Researcher: This site on an Actinomycetes DUF4145 domain-containing protein mixes nonpolar helical surface with acidic and basic side chains. A binder has to cover hydrocarbon without stripping water from charges it cannot pair. Our starting point is a 75-residue minibinder.

The target sequence is: MPDEVVNLYNEAREVAGLSPRSAAALLRLALETLVNSLVESSQSLHQKIGVLVSRGLETQVQQAMDIVRVGGNNGVHPGQIELAEGGELLEAMFELLNLIVEQVIARPKRLASLYEALPAGAREAISRRDGAG

The starting binder is: SRIDRELADAEGMLEAWIRDLNEKIAELQRLADASGSDEEREEYEYDRRTHERFRKNAVIMLRVVRREMRRRAAQ

Predicted structure:
Amino acid sequence: MPDEVVNLYNEAREVAGLSPRSAAALLRLALETLVNSLVESSQSLHQKIGVLVSRGLETQVQQAMDIVRVGGNNGVHPGQIELAEGGELLEAMFELLNLIVEQVIARPKRLASLYEALPAGAREAISRRDGAG
Amino acid sequence: SRIDRELADAEGMLEAWIRDLNEKIAELQRLADASGSDEEREEYEYDRRTHERFRKNAVIMLRVVRREMRRRAAQ
Repeated sequence: MPDEVVNLYNEAREVAGLSPRSAAALLRLALETLVNSLVESSQSLHQKIGVLVSRGLETQVQQAMDIVRVGGNNGVHPGQIELAEGGELLEAMFELLNLIVEQVIARPKRLASLYEALPAGAREAISRRDGAG
Repeated sequence: SRIDRELADAEGMLEAWIRDLNEKIAELQRLADASGSDEEREEYEYDRRTHERFRKNAVIMLRVVRREMRRRAAQ
């Protein structure tokens, strides 16, 4: 997980009680930072998400990204969402970002590791079970 | 008002997303059930659980949006 994304997430957590709007903006910035680490261009965040889609980003992950992007810009969750009741909404946005990071960073690394390990893992398991322990 | 329109649009978007998630979750379960190996099944089950987490959060967001719509309608 990119350190800058983690830092922005933690900063959003720290300000959430004082300014849900600022926390949502920081979550959007964390998403932008994540996407910039995956797509190096001068394009907009929306356009870069489109590049990820062309590379096979799943539709459900794209929709989660769009929600975080627009929520940070007062789109899906305009600034009229009541701040006193915004804790549930904001918490859901935090969890969406966590899920997005999992899908675009952790899942590809896990799948790549499984692919690289499958022939060796199968050979090693057979060899080790029979000979070592 | 603009706010009421945006809330209605958010409600519709979240409802559609939840329907799509339900379909995807069911698809991933069928794929897991039909898998020929533990590794393939585990991959589909991991994806299913991830989509269930997306759905959980979408449901929370929909509940908040609907609550706000009701609050504004009572004013």

Modeller: Every structure and outcome here is predicted from a model of the complex, not measured. Each step makes replacements in the binder and is compared with the parent sequence, the best design up to that point.

Researcher: What does F54R+V64I do?

Modeller: It scores far below the parent sequence. F54, on the binder's second helix, lies against target V61, A64, L96, L99 and Q103, while binder V64 meets target E88. The variant cannot be placed reliably, so its contacts are unknown. Burying a charged arginine among nonpolar groups is a plausible cost, though the two replacements are not separated.

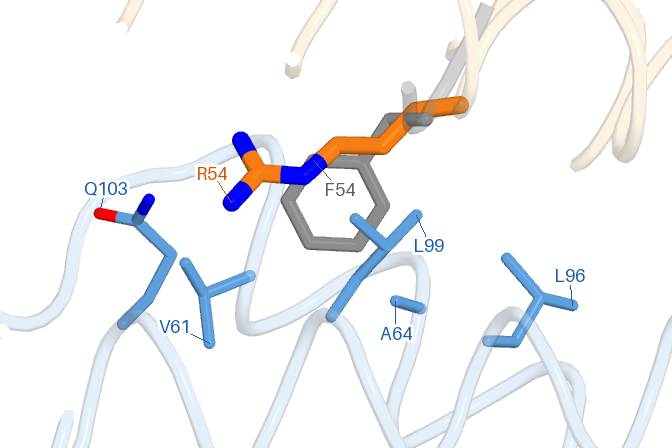
F54R beside target V61, A64, L96, L99 and Q103, with the old side chain gray, the new one orange and target residues blue. The close-ups each come from a single predicted structure, whose polar contacts are dashed; some don't hold up in repeat predictions, and the text doesn't count them.

Researcher: And E68I+R71Q, near the end of the second helix?

Modeller: Predicted binding is improved, and both replacements carry forward. Binder E68 sits near target E85, negative against negative, whereas I68 rests on target Q80 and L83. Binder R71 has no consistent partner, but Q71 hydrogen-bonds to E85. Relief of repulsion, new packing and the hydrogen bond could each contribute.

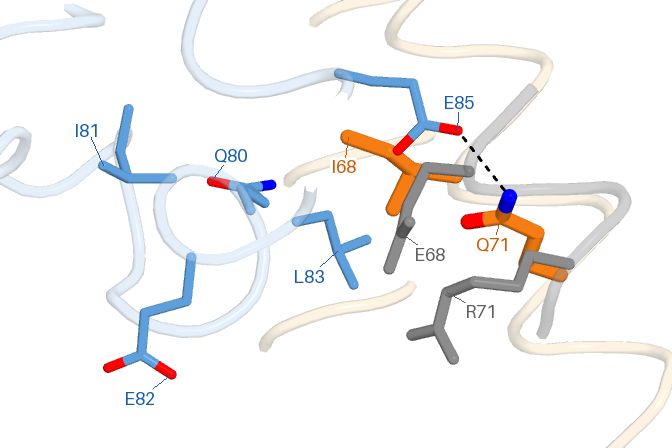
E68I+R71Q with target Q80, I81, E82, L83 and E85.

Researcher: What about E40F alone?

Modeller: It brings a large predicted gain and joins the parent sequence. E40, on the second helix, makes no lasting contact, while F40 reaches target L114, Y115 and L118. Some contacts elsewhere rearrange, but the likeliest reason is that the ring covers a hydrophobic patch poorly suited to a carboxylate.

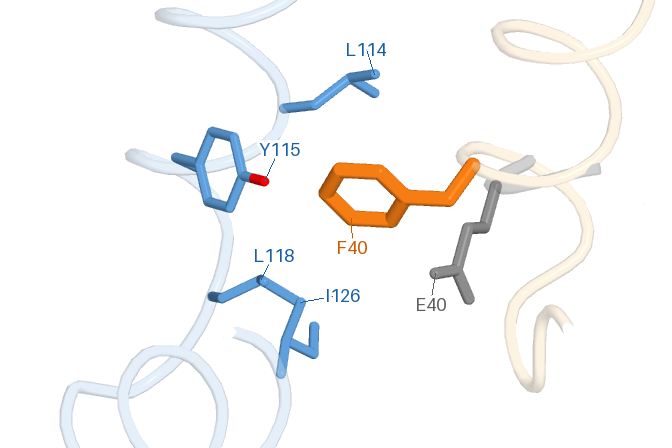
E40F near target L114, Y115, L118 and I126, with the old binder laid onto the new pose.

Researcher: How does K24Y+F54V fare?

Modeller: It ranks far worse. In the parent sequence, K24 on the first helix forms a salt bridge with target E58, and F54 nestles among target A64, L96, L99, I100 and Q103. No trustworthy arrangement emerges for the variant. Tyrosine gives up the charge and valine is much smaller than the ring, so either could be responsible.

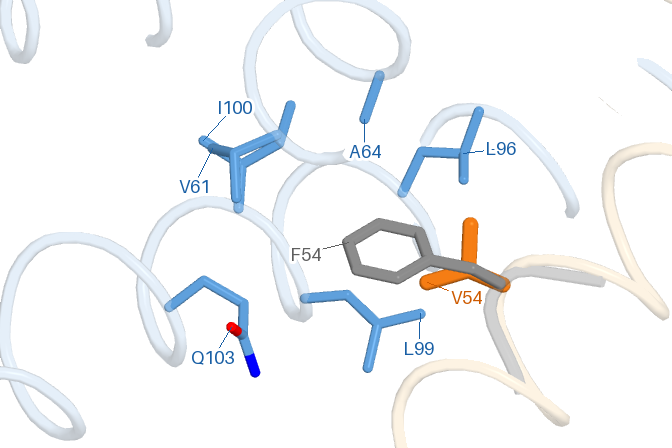
F54V among target V61, A64, L96, L99, I100 and Q103.

Researcher: What happens with M13L+H51S+F54V?

Modeller: The predicted loss is large. Binder V54 still meets target A64, L96 and L99 but falls short of I100 and Q103. S51 lacks the histidine's hydrogen bond to target E58, and L13 only grazes target V70, where methionine covers D66 and I67. The binder also shifts. Both V54 designs fare poorly, which suggests an underfilled pocket, although neither isolates that replacement.

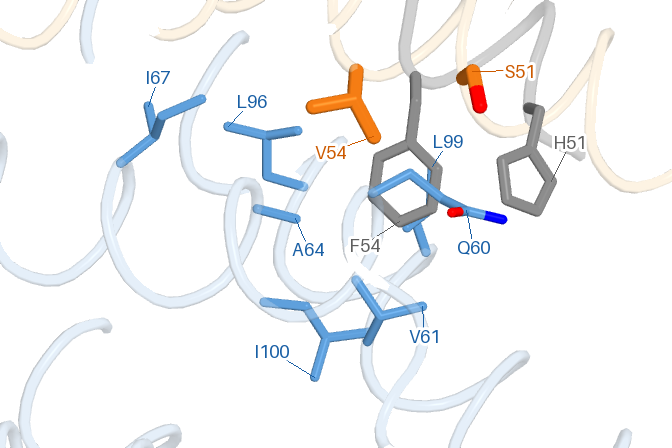
H51S+F54V with target Q60, A64, L96, L99 and I100.

Researcher: And I3M+W17G+H51Y?

Modeller: Predicted binding is greatly reduced. W17, on the first helix, spans target Q63, A64, I67 and L96 and hydrogen-bonds to the Q60 backbone. Glycine leaves only a brush with Q63, and the binder moves. M3 picks up target Q80 and Y51 hydrogen-bonds to target E58 and Q60, without rescuing the design. Losing the ring is the likeliest cause, and glycine also tends to destabilize helices.

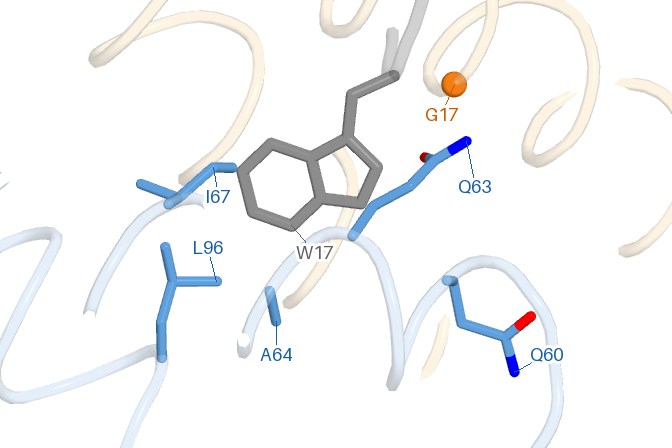
W17G facing target Q60, Q63, A64, I67 and L96.

Researcher: What does F40L give?

Modeller: It scores below the parent sequence. The leucine contacts target I126 instead of the L114, Y115 and L118 patch. Since this is a single replacement, hydrophobicity alone appears insufficient here. The ring's breadth and reach probably matter.

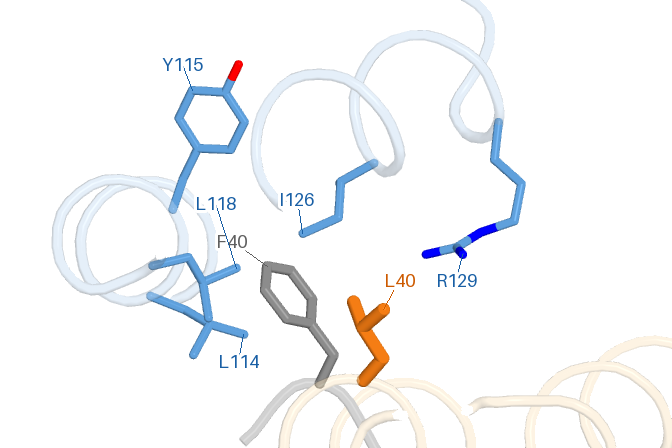
F40L with target L114, Y115, L118, I126 and R129.

Researcher: How about T50K+N57L, in the middle of the second helix?

Modeller: The predicted effect is strongly negative. Binder K50 keeps threonine's contact with target Q103 and adds a salt bridge to E58. L57 keeps asparagine's contacts with target A92 and E95 and adds L96. Elsewhere binder D20 loses its hold on target Q60, but the local contacts do not explain so large a drop.

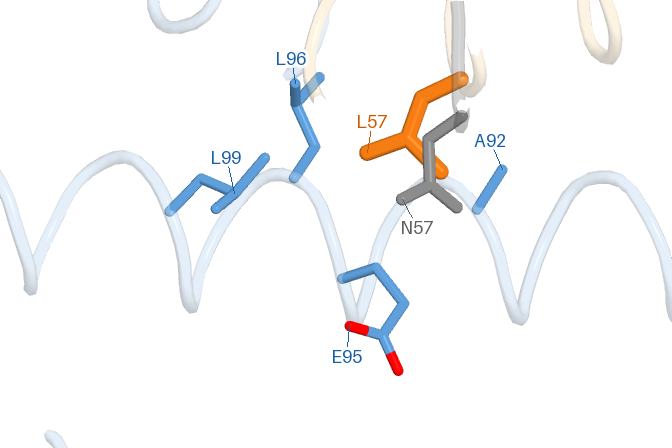
N57L beside target A92, E95, L96 and L99.

Researcher: What comes of R2E+F40D+F54M?

Modeller: That step ranks far worse. Binder D40 abandons the hydrophobic patch, M54 retains only target L99 among the ring's partners, and E2 loses arginine's faint contact with target G75 and V76. The binder settles differently. Removing both rings probably costs much of the nonpolar burial, though the blame cannot be divided.

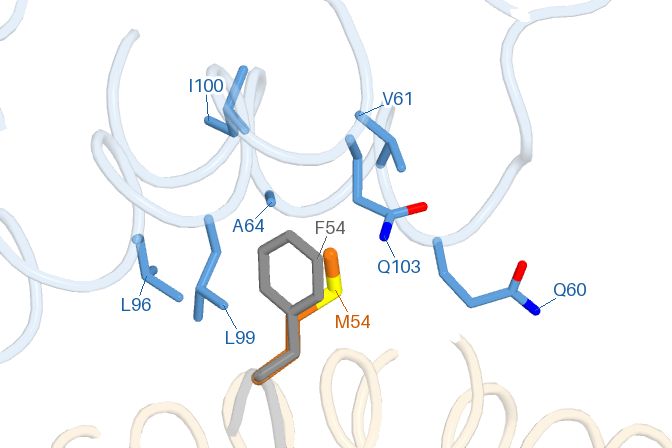
F54M among target A64, L96, L99, I100 and Q103.

Researcher: And R2E+D47A?

Modeller: It scores far below the parent sequence. D47, on the second helix, hydrogen-bonds to target Q103 and forms a salt bridge with R107. Alanine can do neither and hardly reaches R107. Losing those polar links is a reasonable explanation, but R2E, which again drops its light target contact, appears in both this step and the previous one and may share the blame.

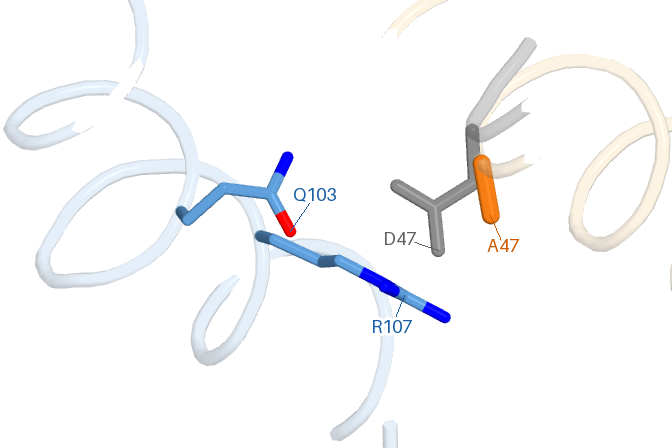
D47A with target Q103 and R107.

Researcher: What does F40M do?

Modeller: Predicted binding is reduced. Methionine finds no stable partner where phenylalanine covers target L114, Y115 and L118. As with leucine, a nonpolar chain seems a poor substitute for a flat, rigid ring.

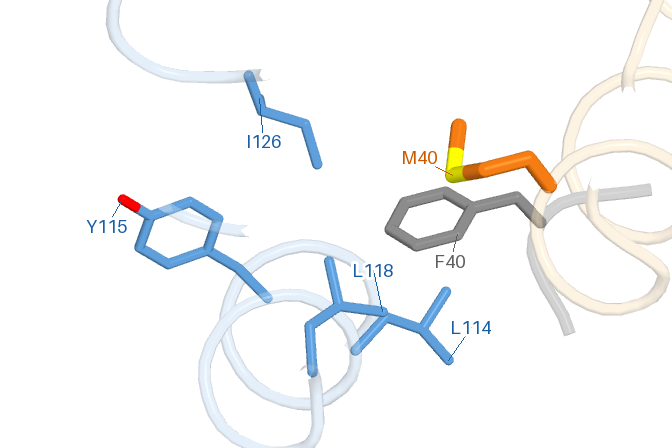
F40M near target L114, Y115, L118 and I126.

Researcher: How does D20S+F40L compare?

Modeller: It ranks worse. On the first helix, S20 preserves aspartate's hydrogen bonds to target Q60 and Q63 and bonds to Q60 through its side chain too. L40 again leaves the patch, this time for target R129. F40L alone is already a predicted loss, so this says little against serine.

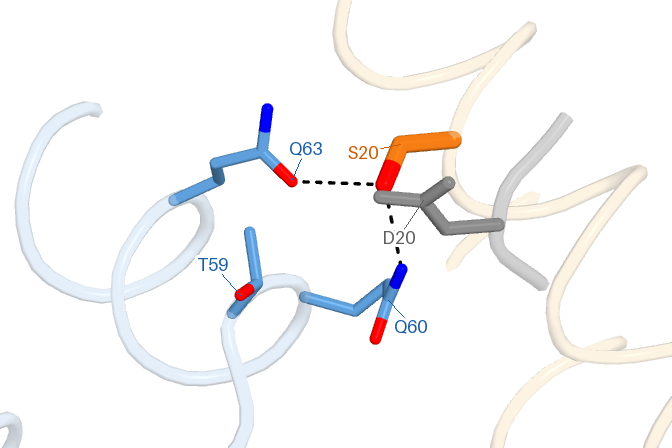
D20S beside target T59, Q60 and Q63.

Researcher: What about W17F+D47E+Q71R?

Modeller: The predicted effect is positive, and all three enter the parent sequence. Binder F17 gives up tryptophan's hydrogen bond and its contact with target L96, but still lies across target Q60, Q63, A64 and I67. The longer E47 keeps target Q103 and R107 and adds a salt bridge to R110, despite approaching acidic E102.

Where Q71 by now only skims target E85, the restored R71 pairs with E82 and E85 and hydrogen-bonds to the Q80 backbone. That arginine is idle in the starting design, so its role seems to depend on context. No single replacement can take the credit.

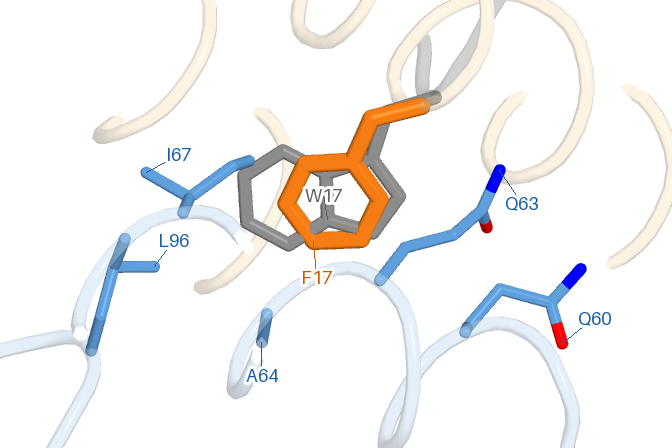
W17F facing target Q60, Q63, A64, I67 and L96.

Researcher: And L21S+M61L+R71N?

Modeller: That is a predicted loss. Binder S21 scarcely reaches target Q60, on which leucine rests. L61 keeps target L89 and A92 but trades I67 for M93. N71 loses all of arginine's links to the target's Q80, E82 and E85. The missing salt bridges may matter, as may the altered packing.

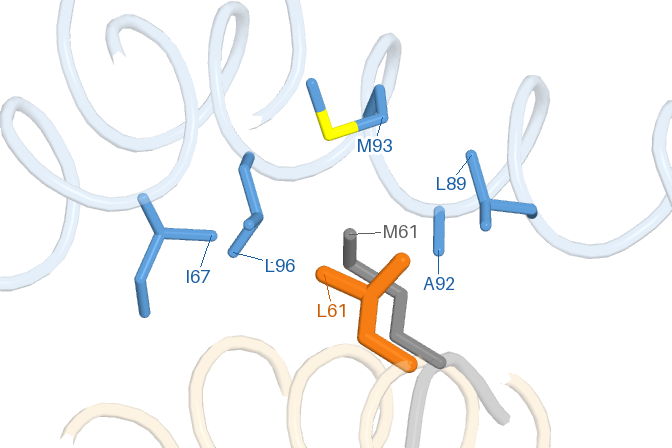
M61L among target I67, L89, A92, M93 and L96.

Researcher: What happens with Y46R+E47N+N57H?

Modeller: Predicted binding is essentially unchanged, so the parent sequence stays. Binder R46 loses tyrosine's hydrogen bond to target E102 and sits near the like-charged R110. N47 gives up the salt bridges but retains the bond to target Q103, and H57 holds target A92 and E95 without L96. A new salt bridge from binder E43 to target R107 may compensate.

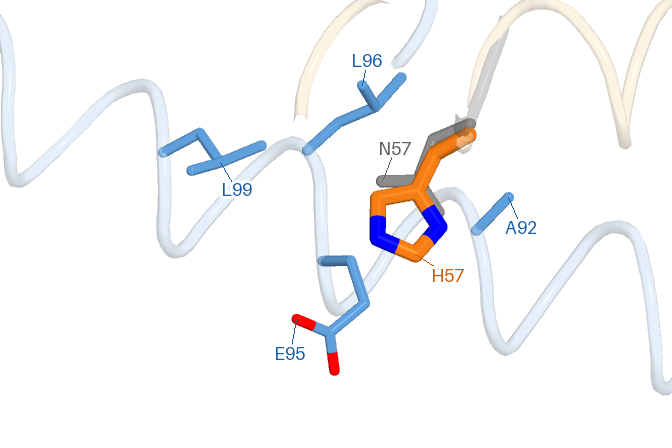
N57H beside target A92, E95, L96 and L99.

Researcher: What does M13L do by itself?

Modeller: It scores about level with the parent sequence and is not kept. Methionine, on the first helix, contacts target D66, I67 and V70, while leucine just brushes V70. That packing seems dispensable here, which points toward the other replacements in the earlier M13L+H51S+F54V step.

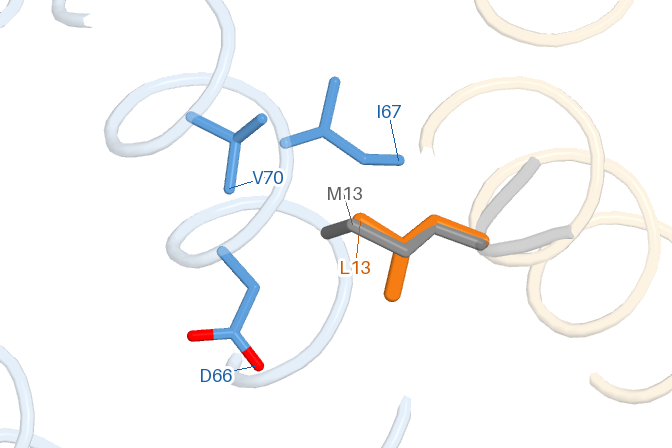
M13L with target D66, I67 and V70.

Researcher: How about E47Q+T50V?

Modeller: The predicted effect is neutral, and the parent sequence stands. Binder V50 meets target Q103 just as threonine does. Q47 loses the salt bridges to target R107 and R110, yet still leans on R107 and hydrogen-bonds to Q103. Aspartate, glutamate, asparagine and glutamine all make that bond and alanine cannot, so it may matter more than the charge.

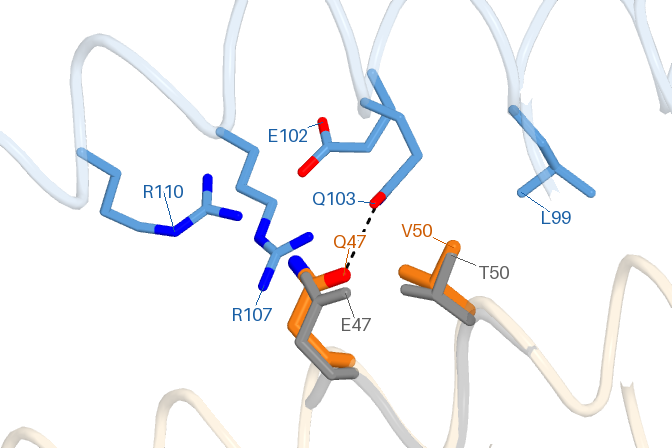
E47Q+T50V with target L99, E102, Q103, R107 and R110.

Researcher: And M13H+E43L+V64I?

Modeller: It ranks worse. Binder H13 loses methionine's contacts. L43 keeps target L111 and L114 but forfeits glutamate's salt bridge to R110, while I64 touches target E85, E88 and L89 as valine does. The lost charge pair or a polar ring at position 13 could be the cost, and the bulkier I64 cannot be ruled out.

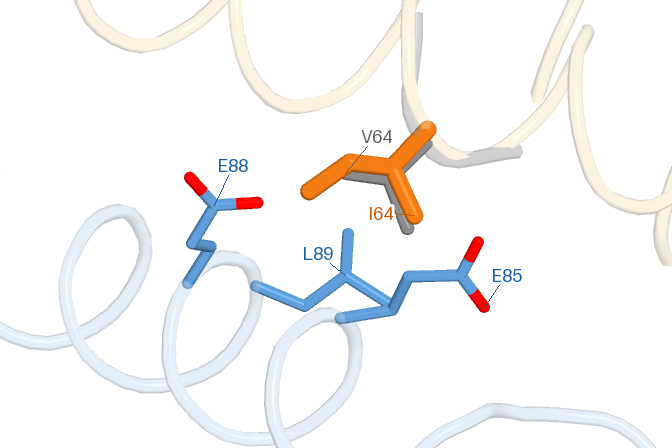
V64I beside target E85, E88 and L89.

Researcher: Which design comes out best overall?

Modeller: The one from the W17F+D47E+Q71R step. It differs from the start by W17F+E40F+D47E+E68I, with position 71 back to arginine. It ranks far better than the starting binder, and its interface is predicted with confidence.

Its sequence is: SRIDRELADAEGMLEAFIRDLNEKIAELQRLADASGSDEFREEYEYERRTHERFRKNAVIMLRVVRRIMRRRAAQ

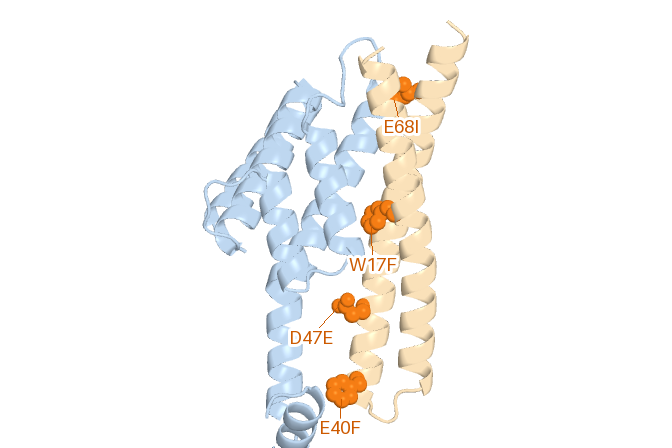
The whole final complex, with the target pale blue, the binder pale orange and side chains that differ from the start as orange spheres.

Researcher: So what does this target want from a binder?

Modeller: The predictions favor aromatic rings at binder positions 40, 54 and 17. The case for F40, on the target patch around L118, is the clearest, since it outranks glutamate, leucine and methionine in single replacements. F54 against target A64, L96 and L99, and phenylalanine or tryptophan at 17 against target A64 and I67, are supported only by combined steps.

Around those rings, the predictions favor a hydrogen-bonding side chain at 47 for target Q103, and a nonpolar residue rather than an acid at 68, near target E85. The best design also pairs binder K24, E43 and R71 with opposite charges on the target. Binder positions 13, 46, 50 and 57 tolerate some replacements.

The changes to avoid are shrinking or charging the aromatic positions, and the combinations R2E+D47A and T50K+N57L. That last pair gains local contacts yet ranks far worse, so a busier interface does not by itself mean better predicted binding.